# Recognizing a helical surface on CutA

A glutamate stands near the end of a helix in CutA, the divalent-cation tolerance protein of Tsuneonella, with a leucine beside it and a loop just beyond. Together with a second helix, they form the site considered here for an 87-residue minibinder. All structures are computed, and every effect on binding is a judgment drawn from how a predictive model rates the interface, with nothing measured.

Target sequence: MSLGAPALIWTPVDTAENARNLAISIVGSGLAACANVIGPIESHFVWKGAMQRSEEYGVLIKLDARTLDAAVAMVEELHVYDVPVVIGWRADSAPPATLAFLAYGLD

Starting binder, which the model cannot place on the target with confidence: SAREEAKRKLLEALGAEAVLEVFKNALYVRFDGIQFLLFFSKKGRVYATPYLPEGVEYSEEELERWEEEARKAKAELEKRIEEVLRR

In silico complex, binder last:
């Protein structure tokens, strides 16, 4: 079996509801196999020279790396924030059953 | 914005009775007996995803039937969306 590599996308969102809506949409698009909503999380960042703190919800998206760039672009386009943080990366290892799950529907 | 304009047009076309919930970038709607999440991109594109009602258990046969119904309803909804958003 010629398998793709596993991949992940992380993006925080302001509310659990907006995170859920994003998760449903990215999985429904066929670009990702599943997504987890994680939260509440405590976010710390500097914006325009000032320390900021907020409560957010993370969306962890699991997918086949073949669709990674397209999924990252889609997540950014769908996001509620004007300038979201959307980070995708390839993972190094997953068992064959996981790889098959992530690739389902791409063949 | 393109998102707000697309959302406004679809709210008008589908009617308040079809709308289950409203979010900044999404509408939950019922169309042809199927529940959908309509997700609005920043560029005004609309993505329709059918979903099962919460709190209901389904047999495999019921899920297969629902999937078939949802596929048909999605195709019709996408046509409607295209018509509504066309200028």

Each candidate alters the binder and is compared with the best design so far.

## The binder's sheet and adjoining loops

Leu52Pro is predicted to be beneficial and is carried forward. The complex now has a credible arrangement, although Pro52, in a binder loop, makes no lasting contact with the target. Proline restricts the backbone, so it may help indirectly by steadying the loop.

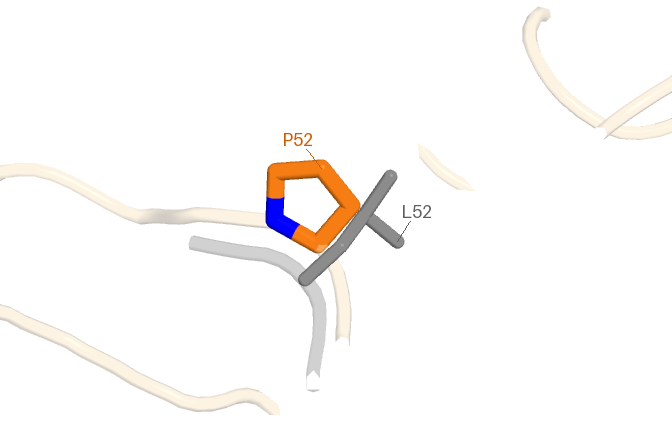
Leu52Pro, with no target residue near enough to draw; close-ups show old side chains in gray, new ones in orange and target residues in blue. Here and below, any dashes link polar atoms that lie close in one sampled model; the description keeps to bonds found in a majority of the models.

Glu21Met, Phe23Leu and Lys43Glu together rank far lower, and the model can no longer place the binder. Beforehand, Glu21 and Phe23 on the first strand graze the target's Arg20 and rest on its Glu17, respectively, while loop residue Lys43 brushes its Glu77. Losing favorable charge pairings could matter, but no single change can be blamed.

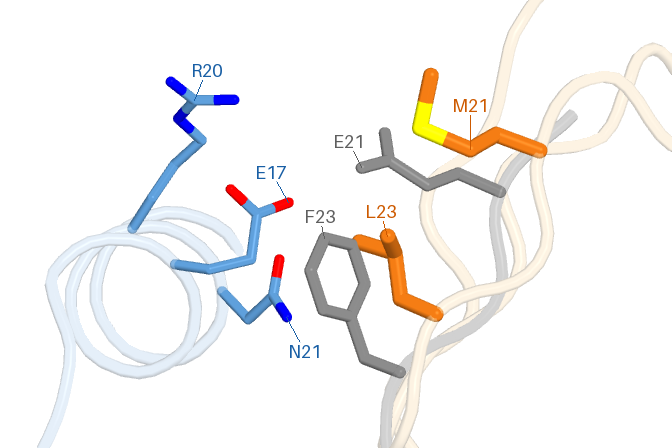
Phe23Leu and Glu21Met beside the target's Glu17, Arg20 and Asn21.

The combination of Leu37Ala, Phe39Leu and Tyr47Leu is predicted to be neutral and is not kept. On the third strand, Ala37 only grazes the target's Ile24, where leucine lies against both Asn21 and Ile24. Leu39 preserves phenylalanine's contacts with the target's Asn21, Leu22, Ser25 and Leu78. On the fourth strand, Leu47 meets the target's Ser25 and Ser29, giving up tyrosine's contacts with Met74 and Leu78 and its hydrogen bond to Glu77. The binder's Phe23 also reaches Asn21. Aromatic rings at 39 and 47 thus appear dispensable in this combination.

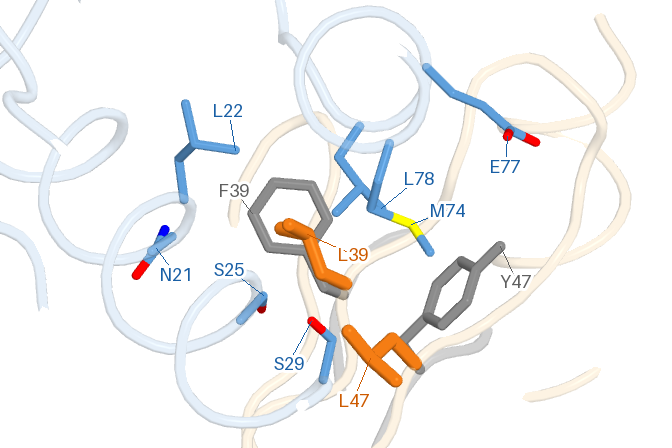
Phe39Leu and Tyr47Leu among the target's Asn21, Leu22, Ser25, Ser29, Met74, Glu77 and Leu78.

With Leu37Ile, Lys42Arg and Thr49Lys, the candidate ranks much lower and its placement becomes uncertain. Leu37 and Thr49 originally share the target's Ile24. The binder's Lys42, in a loop, hydrogen-bonds to the target backbone at Glu76, Tyr81 and Asp82, pairs backbone to backbone with Glu77, and touches His79. Arginine's broad head may fit that spot poorly, though the other changes could equally be responsible.

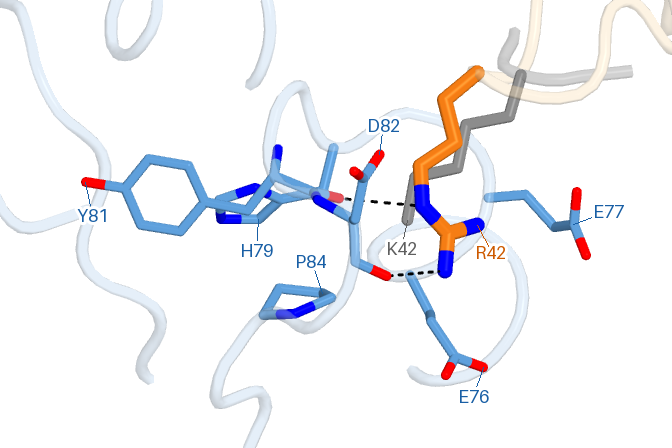
Lys42Arg near the target's Glu76, Glu77, His79, Tyr81, Asp82 and Pro84.

Leu37Val alone is predicted to be strongly deleterious. Leucine's contacts with the target's Asn21 and Ile24 give way to an unresolved complex. Since the smaller alanine is tolerated alongside other changes, lost bulk is an incomplete explanation; branching next to the backbone, which valine shares with isoleucine, may be the difficulty.

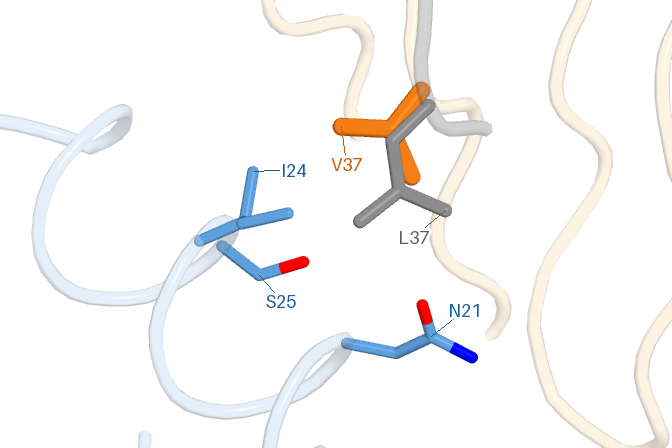
Leu37Val facing the target's Asn21, Ile24 and Ser25.

## The binder's second helix

Glu67Ala leaves the ranking essentially unchanged and is set aside. Neither side chain at this helical position keeps any regular contact with the target, which fits the neutral prediction.

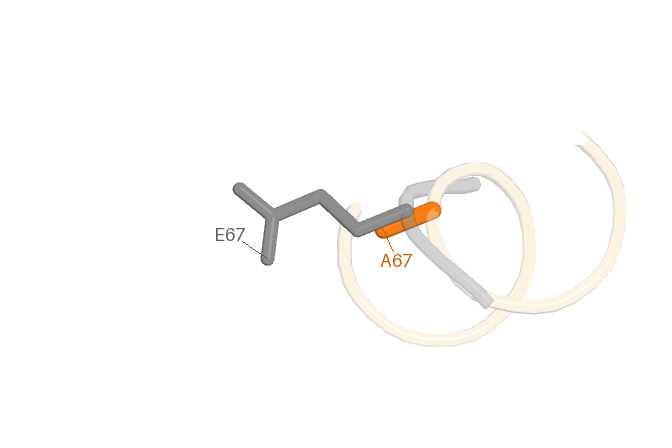
Glu67Ala, with no target residue close enough to be shown.

## Polar contacts around Glu77 and Asn21

Ser41Lys ranks far lower, with no reliable placement. The serine, on the binder's third strand, sits against the target's Glu77 and hydrogen-bonds to it. Lysine offers a complementary charge, but is probably too long for a partner so close.

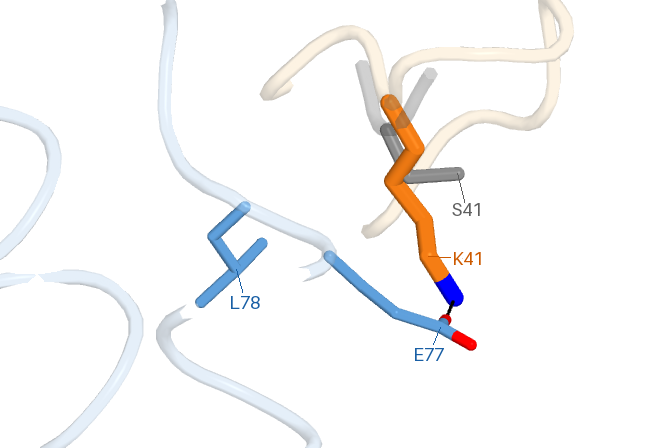
Ser41Lys next to the target's Glu77 and Leu78.

Tyr28Phe, Leu37Phe and Ser41Val are jointly predicted to be highly deleterious, and the model settles on no clear complex. Two hydroxyls disappear: that of Tyr28, on the second strand, which bonds to the target's Arg20 and Asn21, and that of Ser41, which bonds to Glu77. A ring at 37 might also crowd the target's Ile24. These effects cannot be separated.

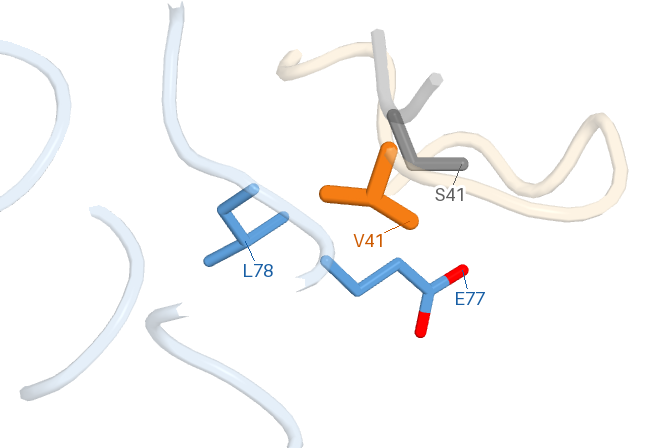
Ser41Val, with the variant laid onto the earlier design's pose, beside the target's Glu77 and Leu78.

For Phe23His the prediction is neutral, and the best design so far stands. Histidine still leans on the target's Glu17 and adds a hydrogen bond to Asn21, while the binder's Lys42 loses touch with His79. An extra hydrogen bond need not bring a gain, perhaps because both partners must first shed water.

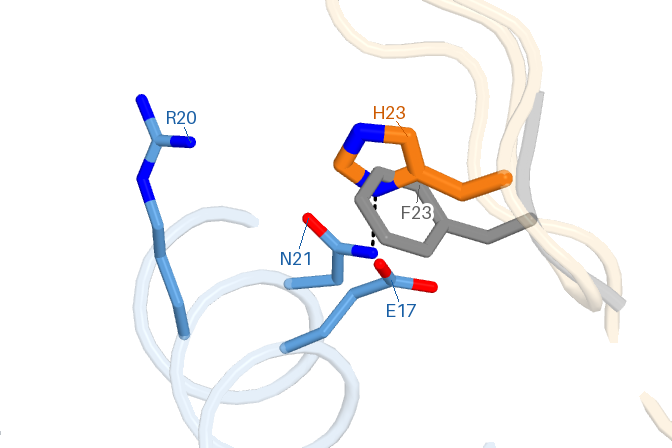
Phe23His with the target's Glu17, Arg20 and Asn21.

Tyr47Arg drops far down the ranking and leaves the binder's position in doubt. Tyrosine covers the target's Met74 and Leu78 while bonding to Glu77. Arginine could in principle pair with that glutamate, but with leucine tolerated here in combination, the position seems to prefer a hydrophobic side chain to a charged one.

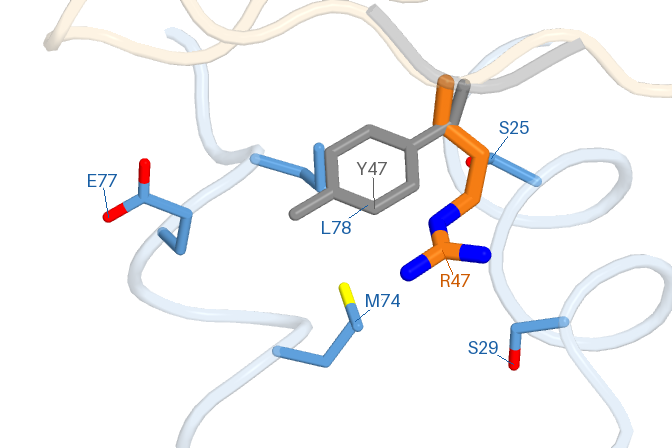
Tyr47Arg near the target's Ser25, Ser29, Met74, Glu77 and Leu78.

Lys42Ser is predicted to be deleterious, and no dependable complex emerges. Backbone carbonyls left unpaired at the end of a helix welcome a positive group, and lysine probably supplies one in bonding to the target's Glu76, Tyr81 and Asp82. Serine has neither the reach nor the charge.

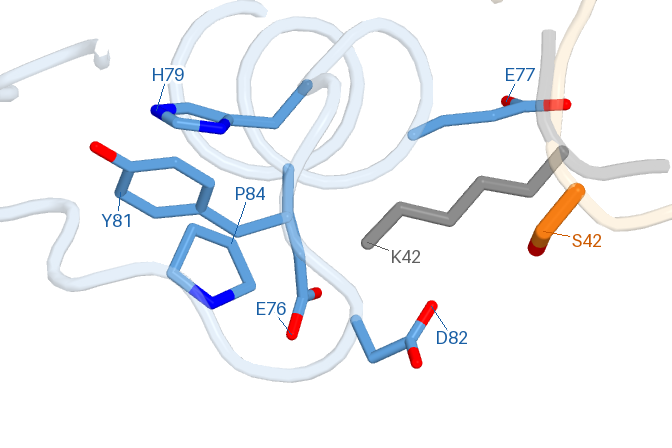
Lys42Ser beside the target's Glu76, Glu77, His79, Tyr81, Asp82 and Pro84.

## The patch around Leu78 and its rim

Phe39Pro ranks lower, again without a trustworthy placement. Phenylalanine spans both target helices, touching Asn21, Leu22 and Ser25 on one and Leu78 on the other. Proline is unlikely to reach as far, and its missing backbone NH may disturb the binder's third strand.

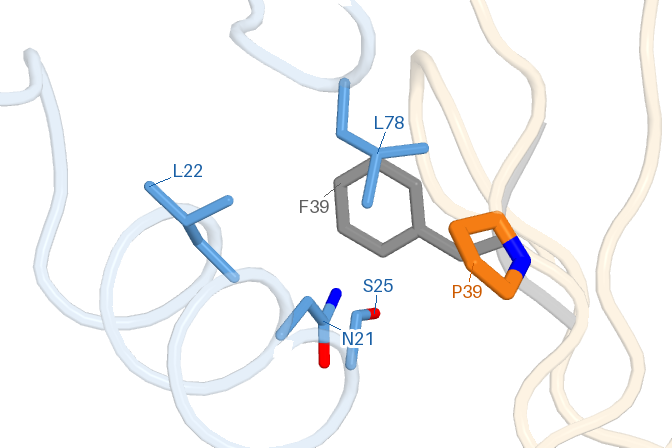
Phe39Pro opposite the target's Asn21, Leu22, Ser25 and Leu78.

Phe23Pro is predicted to be beneficial and joins Pro52 in the best design so far. Proline keeps the contact with the target's Glu17. Elsewhere, the binder's Ser41 gains contact with Leu78, and its Tyr28 stops resting on Asn21. A small shift in seating is plausible, but these contacts do not clearly explain the gain.

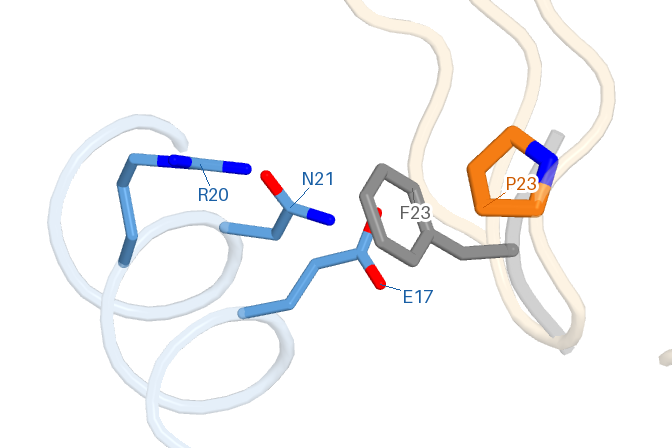
Phe23Pro alongside the target's Glu17, Arg20 and Asn21.

A candidate carrying Asn25Val, Phe39Tyr and Ser41Pro ranks far lower and cannot be positioned with confidence. The binder's Asn25, in a loop, originally hydrogen-bonds to the target's Asn18 and touches Val80. Valine cannot make that bond, nor can proline replace serine's bond to Glu77, and tyrosine brings a hydroxyl toward the target's leucines. Any of these could contribute.

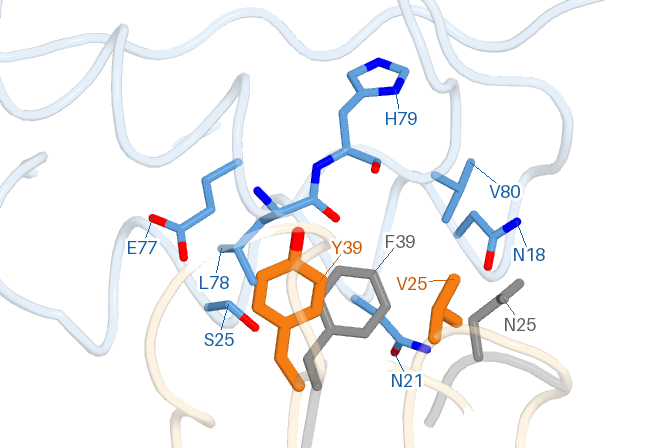
Phe39Tyr and Asn25Val, with the variant laid onto the earlier design's pose, near the target's Asn18, Asn21, Ser25, Leu78 and Val80.

Phe39Ile, Lys42Ser and Arg45Tyr are predicted to be severely deleterious as a set, leaving the complex undefined. In the best design so far, Lys42 forms a salt bridge with the target's Glu76 besides its backbone bonds, and Arg45, on the fourth strand, forms one with Glu77. Both charges vanish as the side chain over Leu78 shortens. Only Lys42Ser has separate evidence against it.

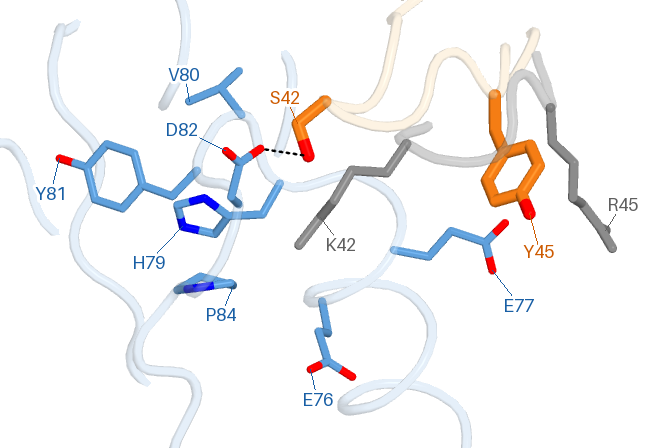
Lys42Ser and Arg45Tyr by the target's Glu76, Glu77, His79, Val80, Tyr81, Asp82 and Pro84.

Asn25Leu, Phe39Thr and Lys43Tyr together rank lower. Leu25 still meets the target's Val80 but loses the bond to Asn18, and Tyr43 rests on Glu77 as lysine does. Thr39 trades broad contact across both helices for a hydrogen bond to the target's Ser25. The binder's Tyr47 gains a bond to Glu77, while its Arg3 and Ser41 let go of Leu78. Poorer coverage of that leucine may outweigh the new polar bonds.

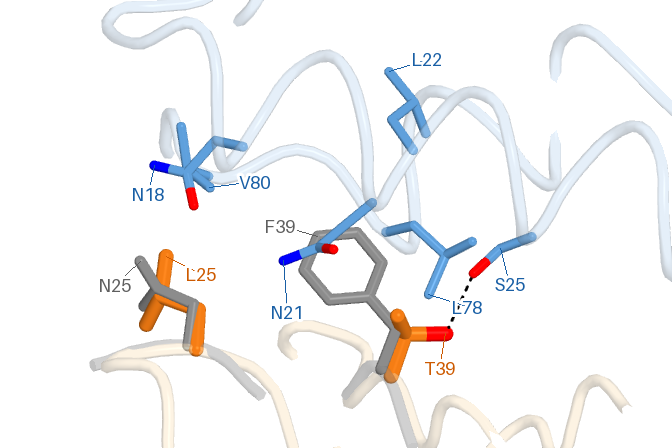
Phe39Thr and Asn25Leu among the target's Asn18, Asn21, Leu22, Ser25, Leu78 and Val80.

The prediction for Arg3Asn, Phe39Val and Tyr47Val is strongly deleterious. Arg3, on the binder's first helix, bonds to the target backbone at Leu78 and His79; asparagine makes no persistent contact. Val39 retains only Leu78, and Val47 loses Met74 and scarcely reaches Leu78. The binder's Asn25 leaves Val80, and its Ser41 leaves Leu78. New hydrogen bonds, from Asn25 to the Leu78 backbone and from the binder's Tyr28 to Glu17, apparently cannot compensate for the shorter side chains.

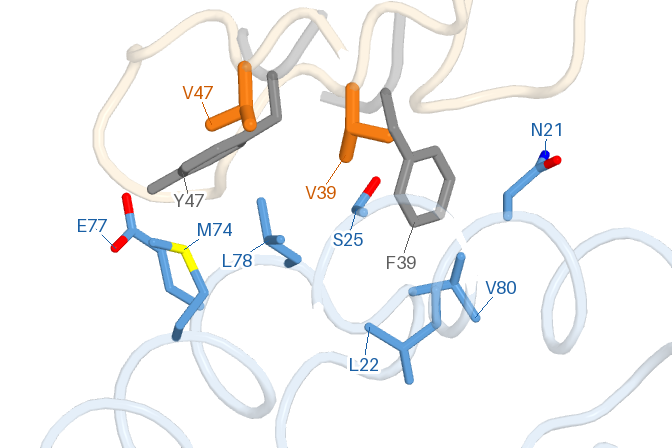
Phe39Val and Tyr47Val facing the target's Asn21, Leu22, Ser25, Met74, Glu77, Leu78 and Val80.

Pro23Phe, Phe39Met and Tyr51Asp together rank far higher and are kept. The restored Phe23 lies against the target's Glu17 and Asn21. Met39 holds all of phenylalanine's partners, perhaps fitting them more easily with its flexible chain. Loop residue Asp51 touches the target's Ile24, where tyrosine has no stable contact. The binder's Lys24 now meets Val80, its Asn25 bonds to the Leu78 backbone, and its Glu54 forms a salt bridge with Arg20. Meanwhile its Tyr28 loses the bond to Asn21, Ser41 leaves Leu78, and Lys42 no longer rests against Glu77. The gain cannot be assigned to any one change.

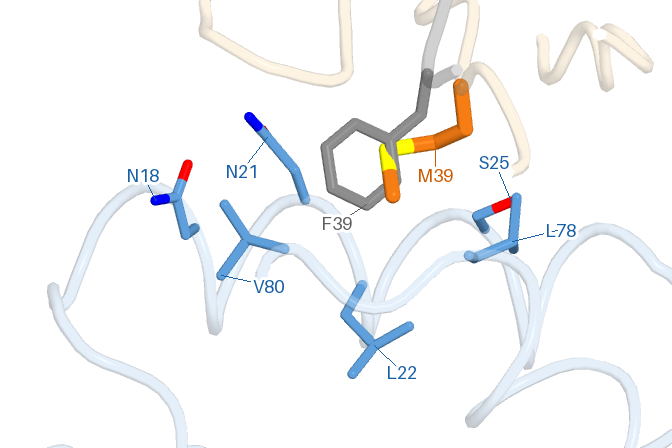
Phe39Met among the target's Asn18, Asn21, Leu22, Ser25, Leu78 and Val80.

## The assembled interface

This last candidate is the best overall. It differs from the start by Phe39Met, Tyr51Asp and Leu52Pro, ranks far higher, and has a confidently predicted interface.

Final binder: SAREEAKRKLLEALGAEAVLEVFKNALYVRFDGIQFLLMFSKKGRVYATPDPPEGVEYSEEELERWEEEARKAKAELEKRIEEVLRR

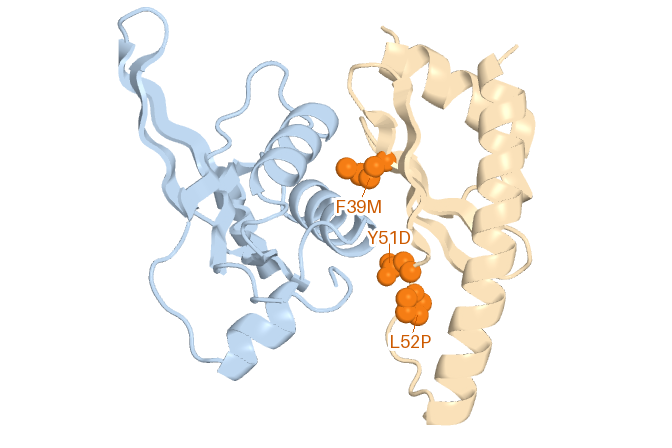
The whole final complex, with the target in pale blue, the binder in pale orange and side chains that differ from the start as orange spheres.

The predictions favor a hydrophobic center over the target's Leu22, Met74 and Leu78. Binder position 39 suits methionine, phenylalanine or leucine, which reach both helices, and 47 suits tyrosine or, in combination, leucine. Leu37, Thr49 and Asp51 cover the target's Ile24.

Around that center, the predictions favor closely fitted polar groups: Lys42 for the backbone at the end of the target helix, a small serine at 41 against Glu77, Arg3 and Asn25 for the backbone around Leu78, and Glu54 opposite Arg20. Position 23 accepts several ring-shaped side chains, and proline at 52 appears to help without touching the target.

The changes to avoid, on the evidence of single substitutions, are valine at 37, proline at 39, lysine at 41, serine at 42 and arginine at 47. Threonine, valine and isoleucine at 39 are also suspect, though they appear only in combinations. A positive charge near the target's glutamates seems useful only where its side chain fits.